# Tuning a minibinder against maltose O-acetyltransferase

The target was maltose O-acetyltransferase from Pseudoxanthobacter soli, possibly just one domain of the protein. Its site consisted mostly of loops, with a few strand residues, and mixed aromatic, aliphatic and charged side chains.

Target sequence: MNRFRQISRRVLSDIFILPFIAGRRLWQAAAMQRHRRKAQIGHSSKILFDGWIENPEGSPDRVVIGNNTIIRGNIFVFPHGGRISIGDWCFVGQNSYIWSSSNIEIGNRCLISHDVNIHDTNGHSINANIRHEQYKEIVYRGHPHDAPDIVASPIKIEDDAWIGFGATLLKGVHIGRGAIVASRSVVTEDVEAWTIVAGNPARLVRRIDPVDPAG

The 92-residue minibinder faced this site with helices 3 and 4 and with loops on either side of them.

Starting binder sequence: MPRRFTDAELDELVALFESPAFLDSRELQDRAARIIARVDPPAEGSGPEDREFYAAEYRHLAALVERAKSREEKRLLIRLMFGGGEDVEFEE

Predicted structure:
């Protein structure tokens, strides 16, 4: 390691960056205080500047985030319903959406990558600009829609799950412990614990050996 | 056309994730990140928390790669999680 580089970084931190870093920490603390008015957030958890929590009903017990969890994604509970719980040691990547009008429960040590959509309603209604005209065309012309599931149904993601980037979880699915959803998959049915699913619709690709925490 | 890893890129990623030093080496993780970025570019504005986020993904994949029973399975895991699953063959 180059000692000259370390000295240069220290000098920059002392003269120009240290007050800037202190200001950023103060702003982050203020932002966390605002988030804690809308959610119960455990210690050492962070909602980064591009993540947000929307809880119009306002009760903090509708959004519960555990300890040591980092959120870059977007969390929304609908005003007349919805609950979201996220456990300890989870990551939620940028541009991911967790939107609830019923109940979304995410366990511990879950990794939710970027651009994931988890909606316990028909999950594409909010991002409808891209899909909206196709959906309206089918409905208005009377063509039967194969998705009679416009209602809300709870989603549960058990501990140790990994949801790959760009994946979509539809309402009512249960992701078993240690399950892995491959990137860009669309999950329409429950995923068995310790399996890997992929595709649209997602189907079994592999069974994996369970992790035994007791050894 | 969707971007995919080349065979050479998959082989290099397998070698990186197999390395015992991978999770402790910023240099090796940066090499993996550069290869992955060609297929899945990162969002602009990365900060230190983004590195922690990607490191968590790398820890998870390295654990899967360590337990994989064949090189073909290691390559599959990398494609599934970082390269998109459009050409995945399913079990019957």
């Amino acid at each position: 390691m180059n000692r000259f580089r370390q000295i240069s970084r220290r000098v920059l931190s002392d003269i120009f960056i240290l007050p800037f870093i202190a200001g950023r920490r103060l702003w982050q603390a203020a932002a966390m205080q605002r988030h804690r008015r809308k959610a119960q957030i455990g210690h050492s958890s962070k909602i980064l500047f591009d993540g947000w929590i929307e809880n119009p009903e306002g009760s903090p017990d509708r959004v519960v985030i555990g300890n040591n969890t980092i959120i870059r994604g977007n969390i929304f509970v609908f005003p007349h319903g919805g609950r979201i719980s996220i456990g300890d040691w989870c990551f939620v990547g940028q541009n991911s959406y967790i939107w609830s009008s019923s109940n979304i429960e995410i366990g511990n040590r879950c990794l939710i990558s970027h651009d994931v959509n988890i909606h316990d309603t028909n999950g594409h209604s909010i991002n409808a600009n891209i899909r909206h005209e196709q959906y309206k065309e089918i409905v208005y012309r009377g063509h039967p829609h194969d998705a009679p599931d416009i209602v809300a149904s709870p989603i549960k993601i058990e501990d140790d799950a990994w949801i790959g980037f760009g994946a979509t979880l539809l309402k009512g699915v249960h992701i078993g412990r240690g399950a892995i959803v491959a990137s860009r998959s669309v999950v329409t049915e429950d995923v068995e614990a310790w399996t890997i699913v992929a595709g649209n619709p997602a189907r079994l690709v592999r069974r994996i050996d369970p992790v035994d925490p007791a050894g | 056309m969707p971007r995919r890893f080349t065979d050479a890129e998959l082989d290099e990623l397998v070698a990186l994730f197999e390395s015992p030093a991978f999770l402790d080496s910023r240099e090796l993780q940066d090499r993996a990140a550069r290869i992955i970025a060609r297929v899945d570019p990162p969002a602009e504005g990365s900060g230190p928390e983004d590195r922690e986020f990607y490191a968590a993904e790398y820890r998870h994949l390295a654990a899967l790669v360590e337990r994989a029973k064949s090189r073909e399975e290691k390559r599959l895991l990398i494609r599934l999680m970082f390269g998109g699953g459009e050409d995945v063959e399913f079990e019957e």

All structures and binding effects here were computed, and none has been tested by experiment. Each step made one or two changes to the parent, the best binder up to that point, and was compared with it.

## Helix 4 and the binder's tail

The first step, M81Y, was far inferior by the score. The helix 4 methionine had rested against target W162, I180 and A182, whereas the tyrosine variant could not be docked with confidence. This hydrophobic patch probably accommodated a flexible side chain more easily than a rigid ring tipped with a hydroxyl. The starting design remained the parent.

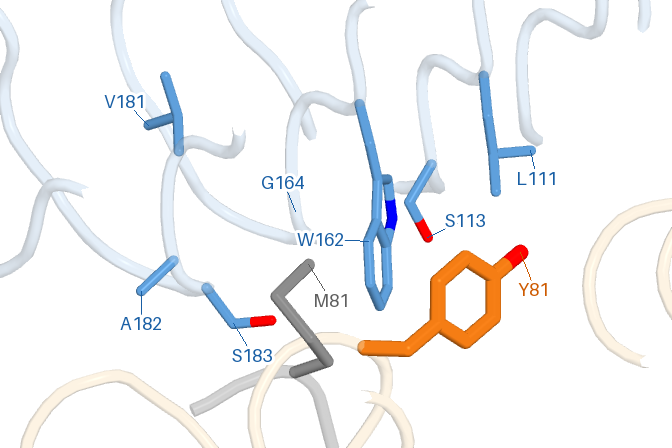
M81Y near target W162, A182 and S183, with the old side chain in gray, the new one in orange and target residues in blue. In every panel, a dashed line is a polar contact in that particular model; a bond that most other predictions lack is treated as absent in the text.

With R67Q+E91L, predicted affinity increased, and this variant became the parent. In helix 3, R67 had only grazed target D209 and V211, while the shorter, neutral glutamine lay against D209 and hydrogen-bonded to its backbone. In the tail, E91 had leaned on target V205, and the leucine merely brushed target R206.

Elsewhere, binder L64 gained contact with target I208, and binder E57 traded its hydrogen bond to target S113 for one to W162. The glutamine's backbone bond was a plausible source of the gain, but neither change was tried alone.

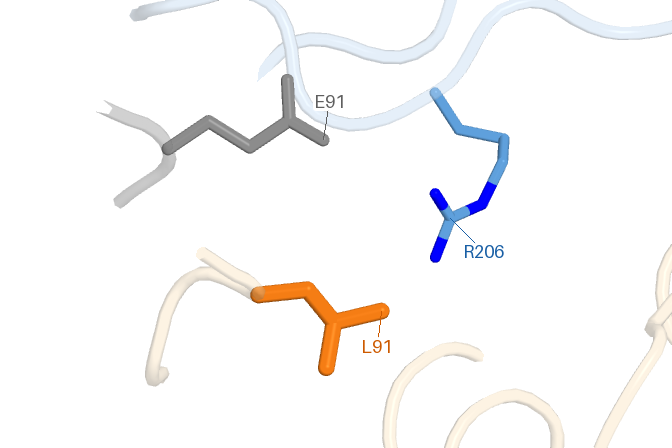
E91L beside target R206, with the old binder superimposed on the new pose.

## Helix 3 and the target's aromatic residues

H60R was superior by the score and was carried forward in the new parent. The helix 3 histidine had sat against target L111 and W162. Arginine kept both contacts and added hydrogen bonds to the backbone of target R109, D160 and A161. A long, flexible polar side chain may have suited this spot better than a compact ring, since it could lie along the hydrophobic surface and still offer hydrogen bond donors at its tip.

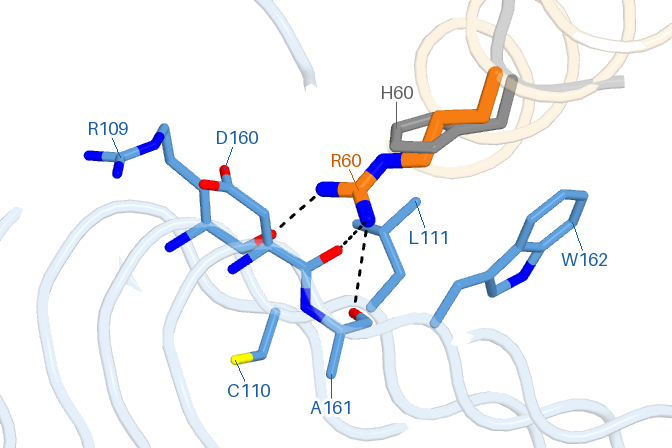
H60R among target R109, L111, D160, A161 and W162.

F53H, also in helix 3, left predicted affinity about the same and was not kept. Phenylalanine had covered target F91, L111 and S113, while histidine retained only F91. A smaller, more polar ring apparently sufficed here.

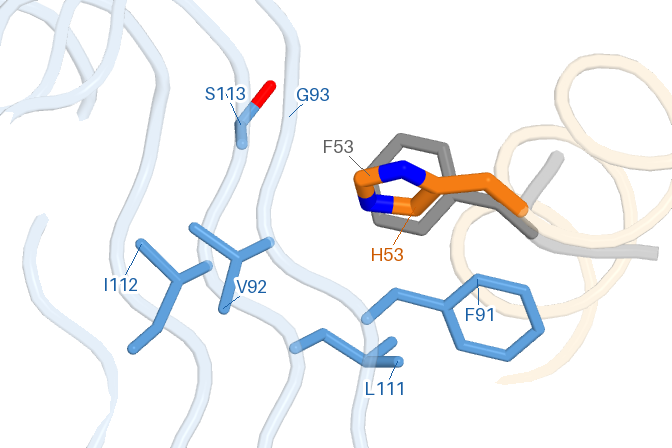
F53H facing target F91, L111 and S113.

The next step, F53H+L61A, scored level with the parent, which stayed in place. This time the histidine reached both target F91 and L111. Further along helix 3, alanine still met target W162, as the leucine had. Binder D40 no longer rested on target H114, at no evident cost.

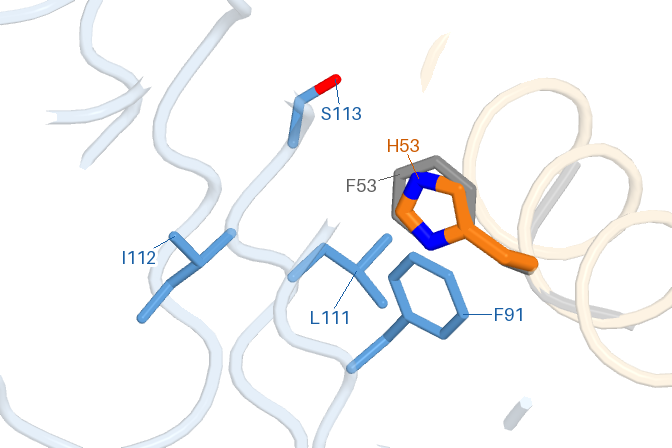
F53H, from the F53H+L61A variant, near target F91, L111 and S113.

On its own, L61A made no appreciable difference to the score and was set aside. The alanine only skimmed target W162 in this model, and binder D40 again lost its packing against target H114. The full bulk of leucine therefore seemed unnecessary at position 61.

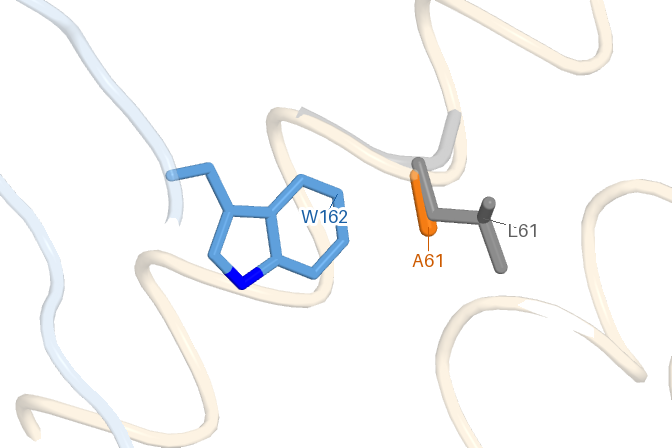
L61A next to target W162.

## The rim of the interface

Predicted affinity held steady with L76R+G85A, so the parent was retained. In helix 4, L76 had made glancing contact with target V205 and R206, and arginine brushed only V205. In the following loop, alanine grazed target R184 just as glycine had. Such marginal positions probably had little to lose, and neither new side chain found a firm partner.

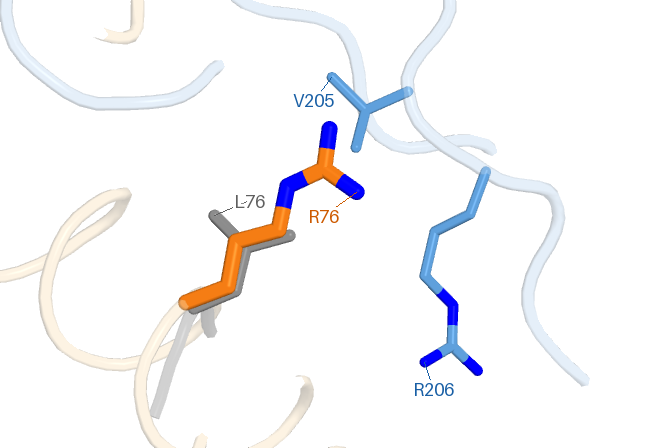
L76R near target V205 and R206.

F53H+F90Y was neither superior nor inferior by the score. The histidine again kept only target F91. In the tail, F90 had lacked a consistent partner in the parent, while tyrosine lay on target V205 and hydrogen-bonded to the backbone of target A198. Binder E57 also regained its bond to target S113. These additions brought no net benefit, and the pair was dropped.

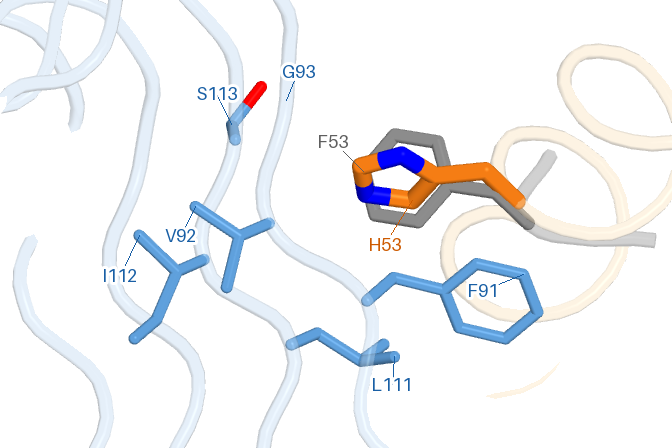
F53H, from the F53H+F90Y variant, beside target F91, L111 and S113.

L61A+F90Y produced a tie with the parent and was not adopted. Alanine stayed against target W162, but the tyrosine now just skirted target A198, G199 and R203, and binder E44 lost its backbone hydrogen bond to target R72. The tyrosine's different placement in the two models suggested a tail too mobile to anchor the binder.

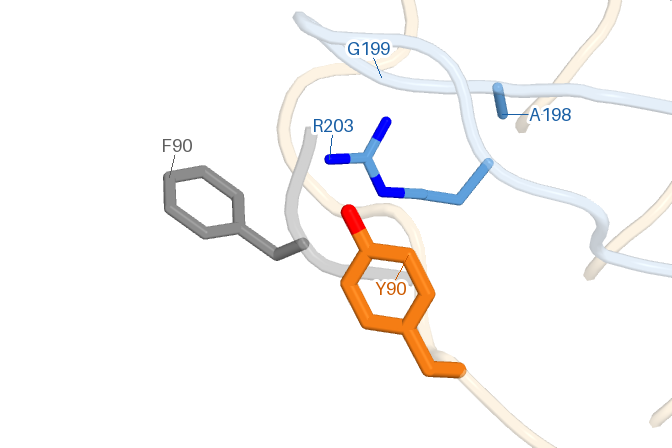
F90Y near target A198, G199 and R203, with the old binder overlaid on the new pose.

After A56K+G83D, predicted affinity was essentially unchanged, as was the choice of parent. Lysine in helix 3 rested on target L111 as alanine had, presumably through its hydrocarbon stem. Loop residue G83 had grazed target F165 and S183, and aspartate grazed F165 and R184. Opposite charges were now close together, but no salt bridge to R184 appeared.

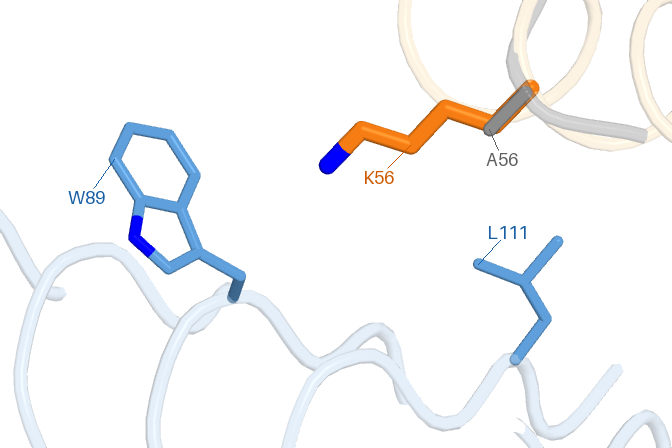
A56K beside target W89 and L111.

## The helices and the target's C-terminal stretch

L64M+E89Q sharply decreased predicted affinity and was rejected. In helix 3, L64 had sat against target I180 and I208, while methionine touched I180 and W162 instead. Tail position 89 had no stable contact in either form. Binder Q67 lost both its hydrogen bond and its packing with target D209, and the bond from binder E44 to target R72 also disappeared. Branched leucine may have helped hold this part of helix 3 against the target, though the paired changes left the cause unresolved.

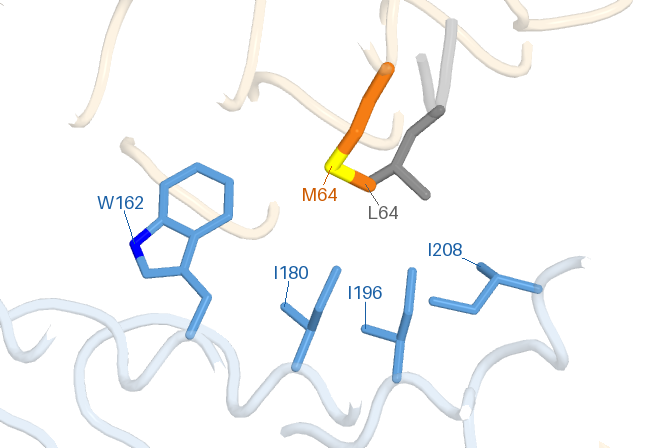
L64M among target W162, I180, I196 and I208.

By the score, E73R+E92S was greatly inferior, and the parent stood. E73 in helix 4 had formed a salt bridge with target R206, while E92 at the binder's end had no lasting contact. Modeling gave no reliable placement for the variant. Putting a positive charge opposite an arginine was the likelier problem, although E73R was not tested separately.

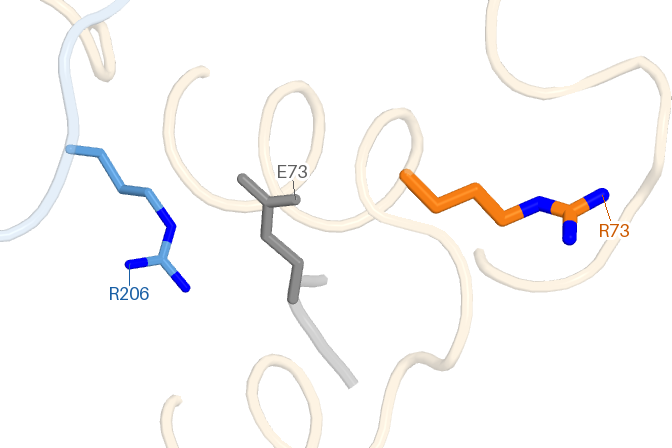
E73R near target R206, with the variant superimposed on the parent's pose.

## Helix 3 along target W162

L61Q caused a large decrease in predicted affinity and was discarded. Glutamine still touched target W162, as leucine had, but the binder shifted. Its D40, A43 and E44 lost contacts with target H114, Q94 and R72, respectively. New ones formed, including a hydrogen bond from binder Y54 to target Q94, without making up the deficit. Since alanine had been tolerated, the likely difficulty was fitting a polar amide against the tryptophan.

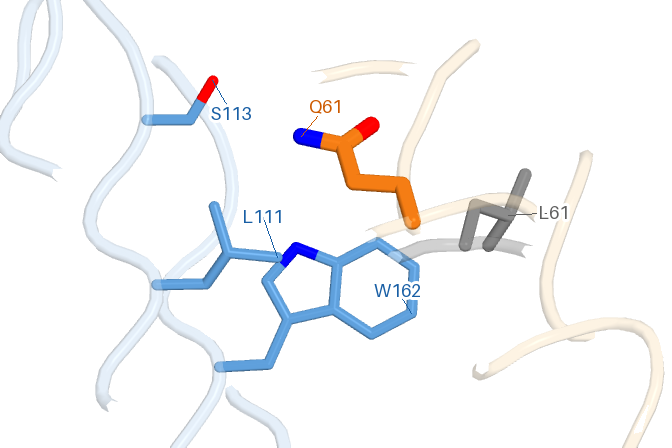
L61Q near target L111, S113 and W162, with the old binder overlaid on the new pose.

R60Q+E92Q came out about even by the score and did not replace the parent. Glutamine at 60 kept contact with target W162 but gave up L111 and the arginine's backbone hydrogen bonds. Position 92 remained without a regular partner. The contacts did not explain why this loss cost so little, and the result cautioned against crediting those bonds alone for the gain from H60R.

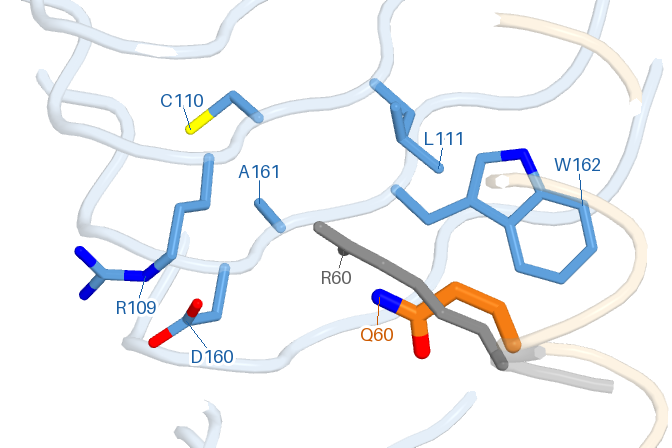
R60Q among target R109, L111, D160, A161 and W162.

## Contacts around target S183 and K46

With L80N, the design was far inferior by the score and was abandoned. The helix 4 leucine had rested on target A182 while its backbone hydrogen-bonded to target S183. No trustworthy pose emerged for the asparagine variant. Although asparagine offers the same backbone groups, its polar side chain probably failed to supply the hydrophobic packing that held them in place.

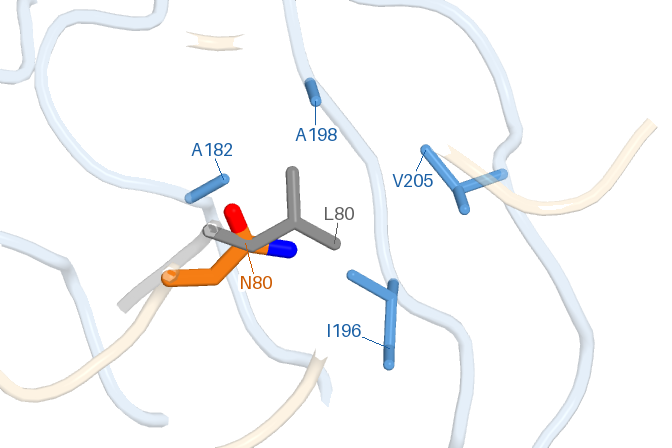
L80N near target A182, I196, A198 and V205.

G85W neither increased nor decreased predicted affinity appreciably, so the parent was kept. The loop glycine had only brushed target R184. Tryptophan spread over target A198, G199 and N200 and hydrogen-bonded to the backbone of target S183, while binder G83, V88 and L91 also gained contacts. The larger footprint did not account for the flat result, though the cost of ordering a flexible loop might have offset it.

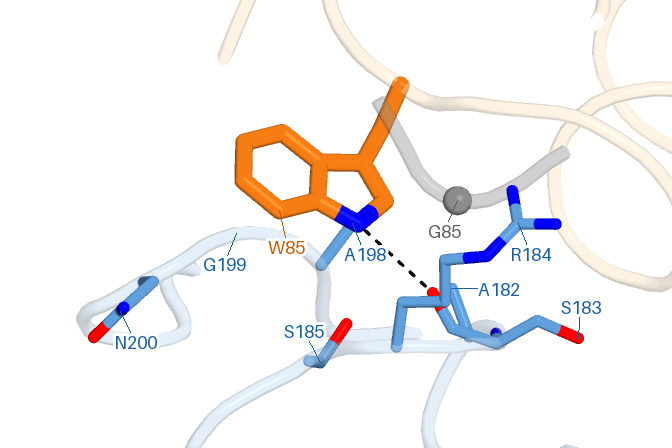
G85W near target S183, A198, G199 and N200, with the old binder superimposed on the new pose.

Predicted affinity decreased steeply with E49N, which was not carried forward. The helix 3 glutamate had formed a salt bridge with target K46 and lain against K46, L48 and I70. The shorter, uncharged asparagine held none of these. The binder moved, and its D40, A43 and E44 lost contacts while new hydrogen bonds appeared elsewhere. Glutamate's charge and reach probably secured this end of the interface together.

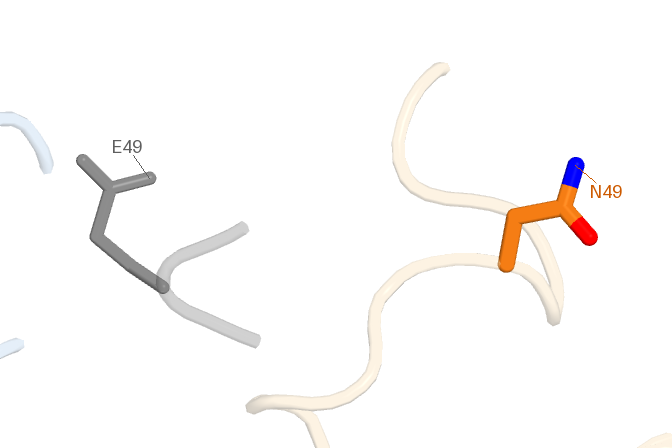
E49N with the old binder overlaid on the new pose and no target residue close enough to draw.

## The resulting complex

The best design overall carried H60R+R67Q+E91L. It was far superior to the starting binder by the score, and its interface was modeled with confidence.

Final binder sequence: MPRRFTDAELDELVALFESPAFLDSRELQDRAARIIARVDPPAEGSGPEDREFYAAEYRRLAALVEQAKSREEKRLLIRLMFGGGEDVEFLE

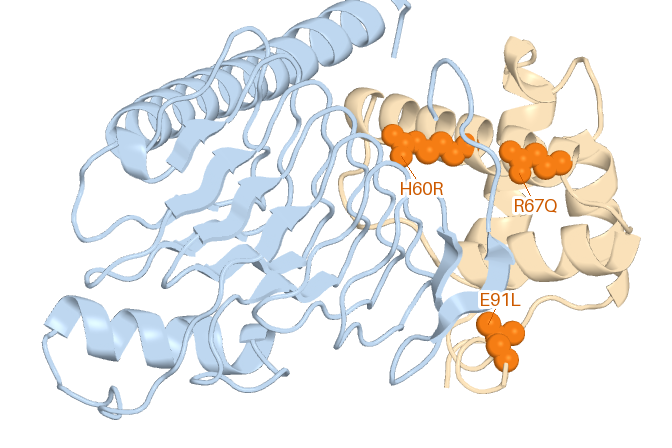
The whole final complex, with the target in pale blue, the binder in pale orange and the side chains that differ from the start as orange spheres.

## What this target wants from a binder

The predictions favored a nonpolar center, with binder M81 and L80 against target W162, I180 and A182, and leucine or alanine at binder position 61. They favored arginine over histidine at 60, although glutamine also served in a paired change. At the edge, they favored the long, acidic binder E49 opposite target K46.

With less certainty, because the evidence came from pairs, they supported binder L64 against target I180 and I208, binder Q67 at the backbone of target D209, and an acidic binder residue 73 facing target R206. Binder position 53 accepted either phenylalanine or histidine, and the changes tried at 56, 76, 83, 85 and 90 made little difference.

The models argued against tyrosine at 81, polar amides at 61 or 80, a short neutral side chain at 49 and, probably, a positive charge at 73. Extra contacts from the loop after helix 4 did not by themselves increase predicted affinity.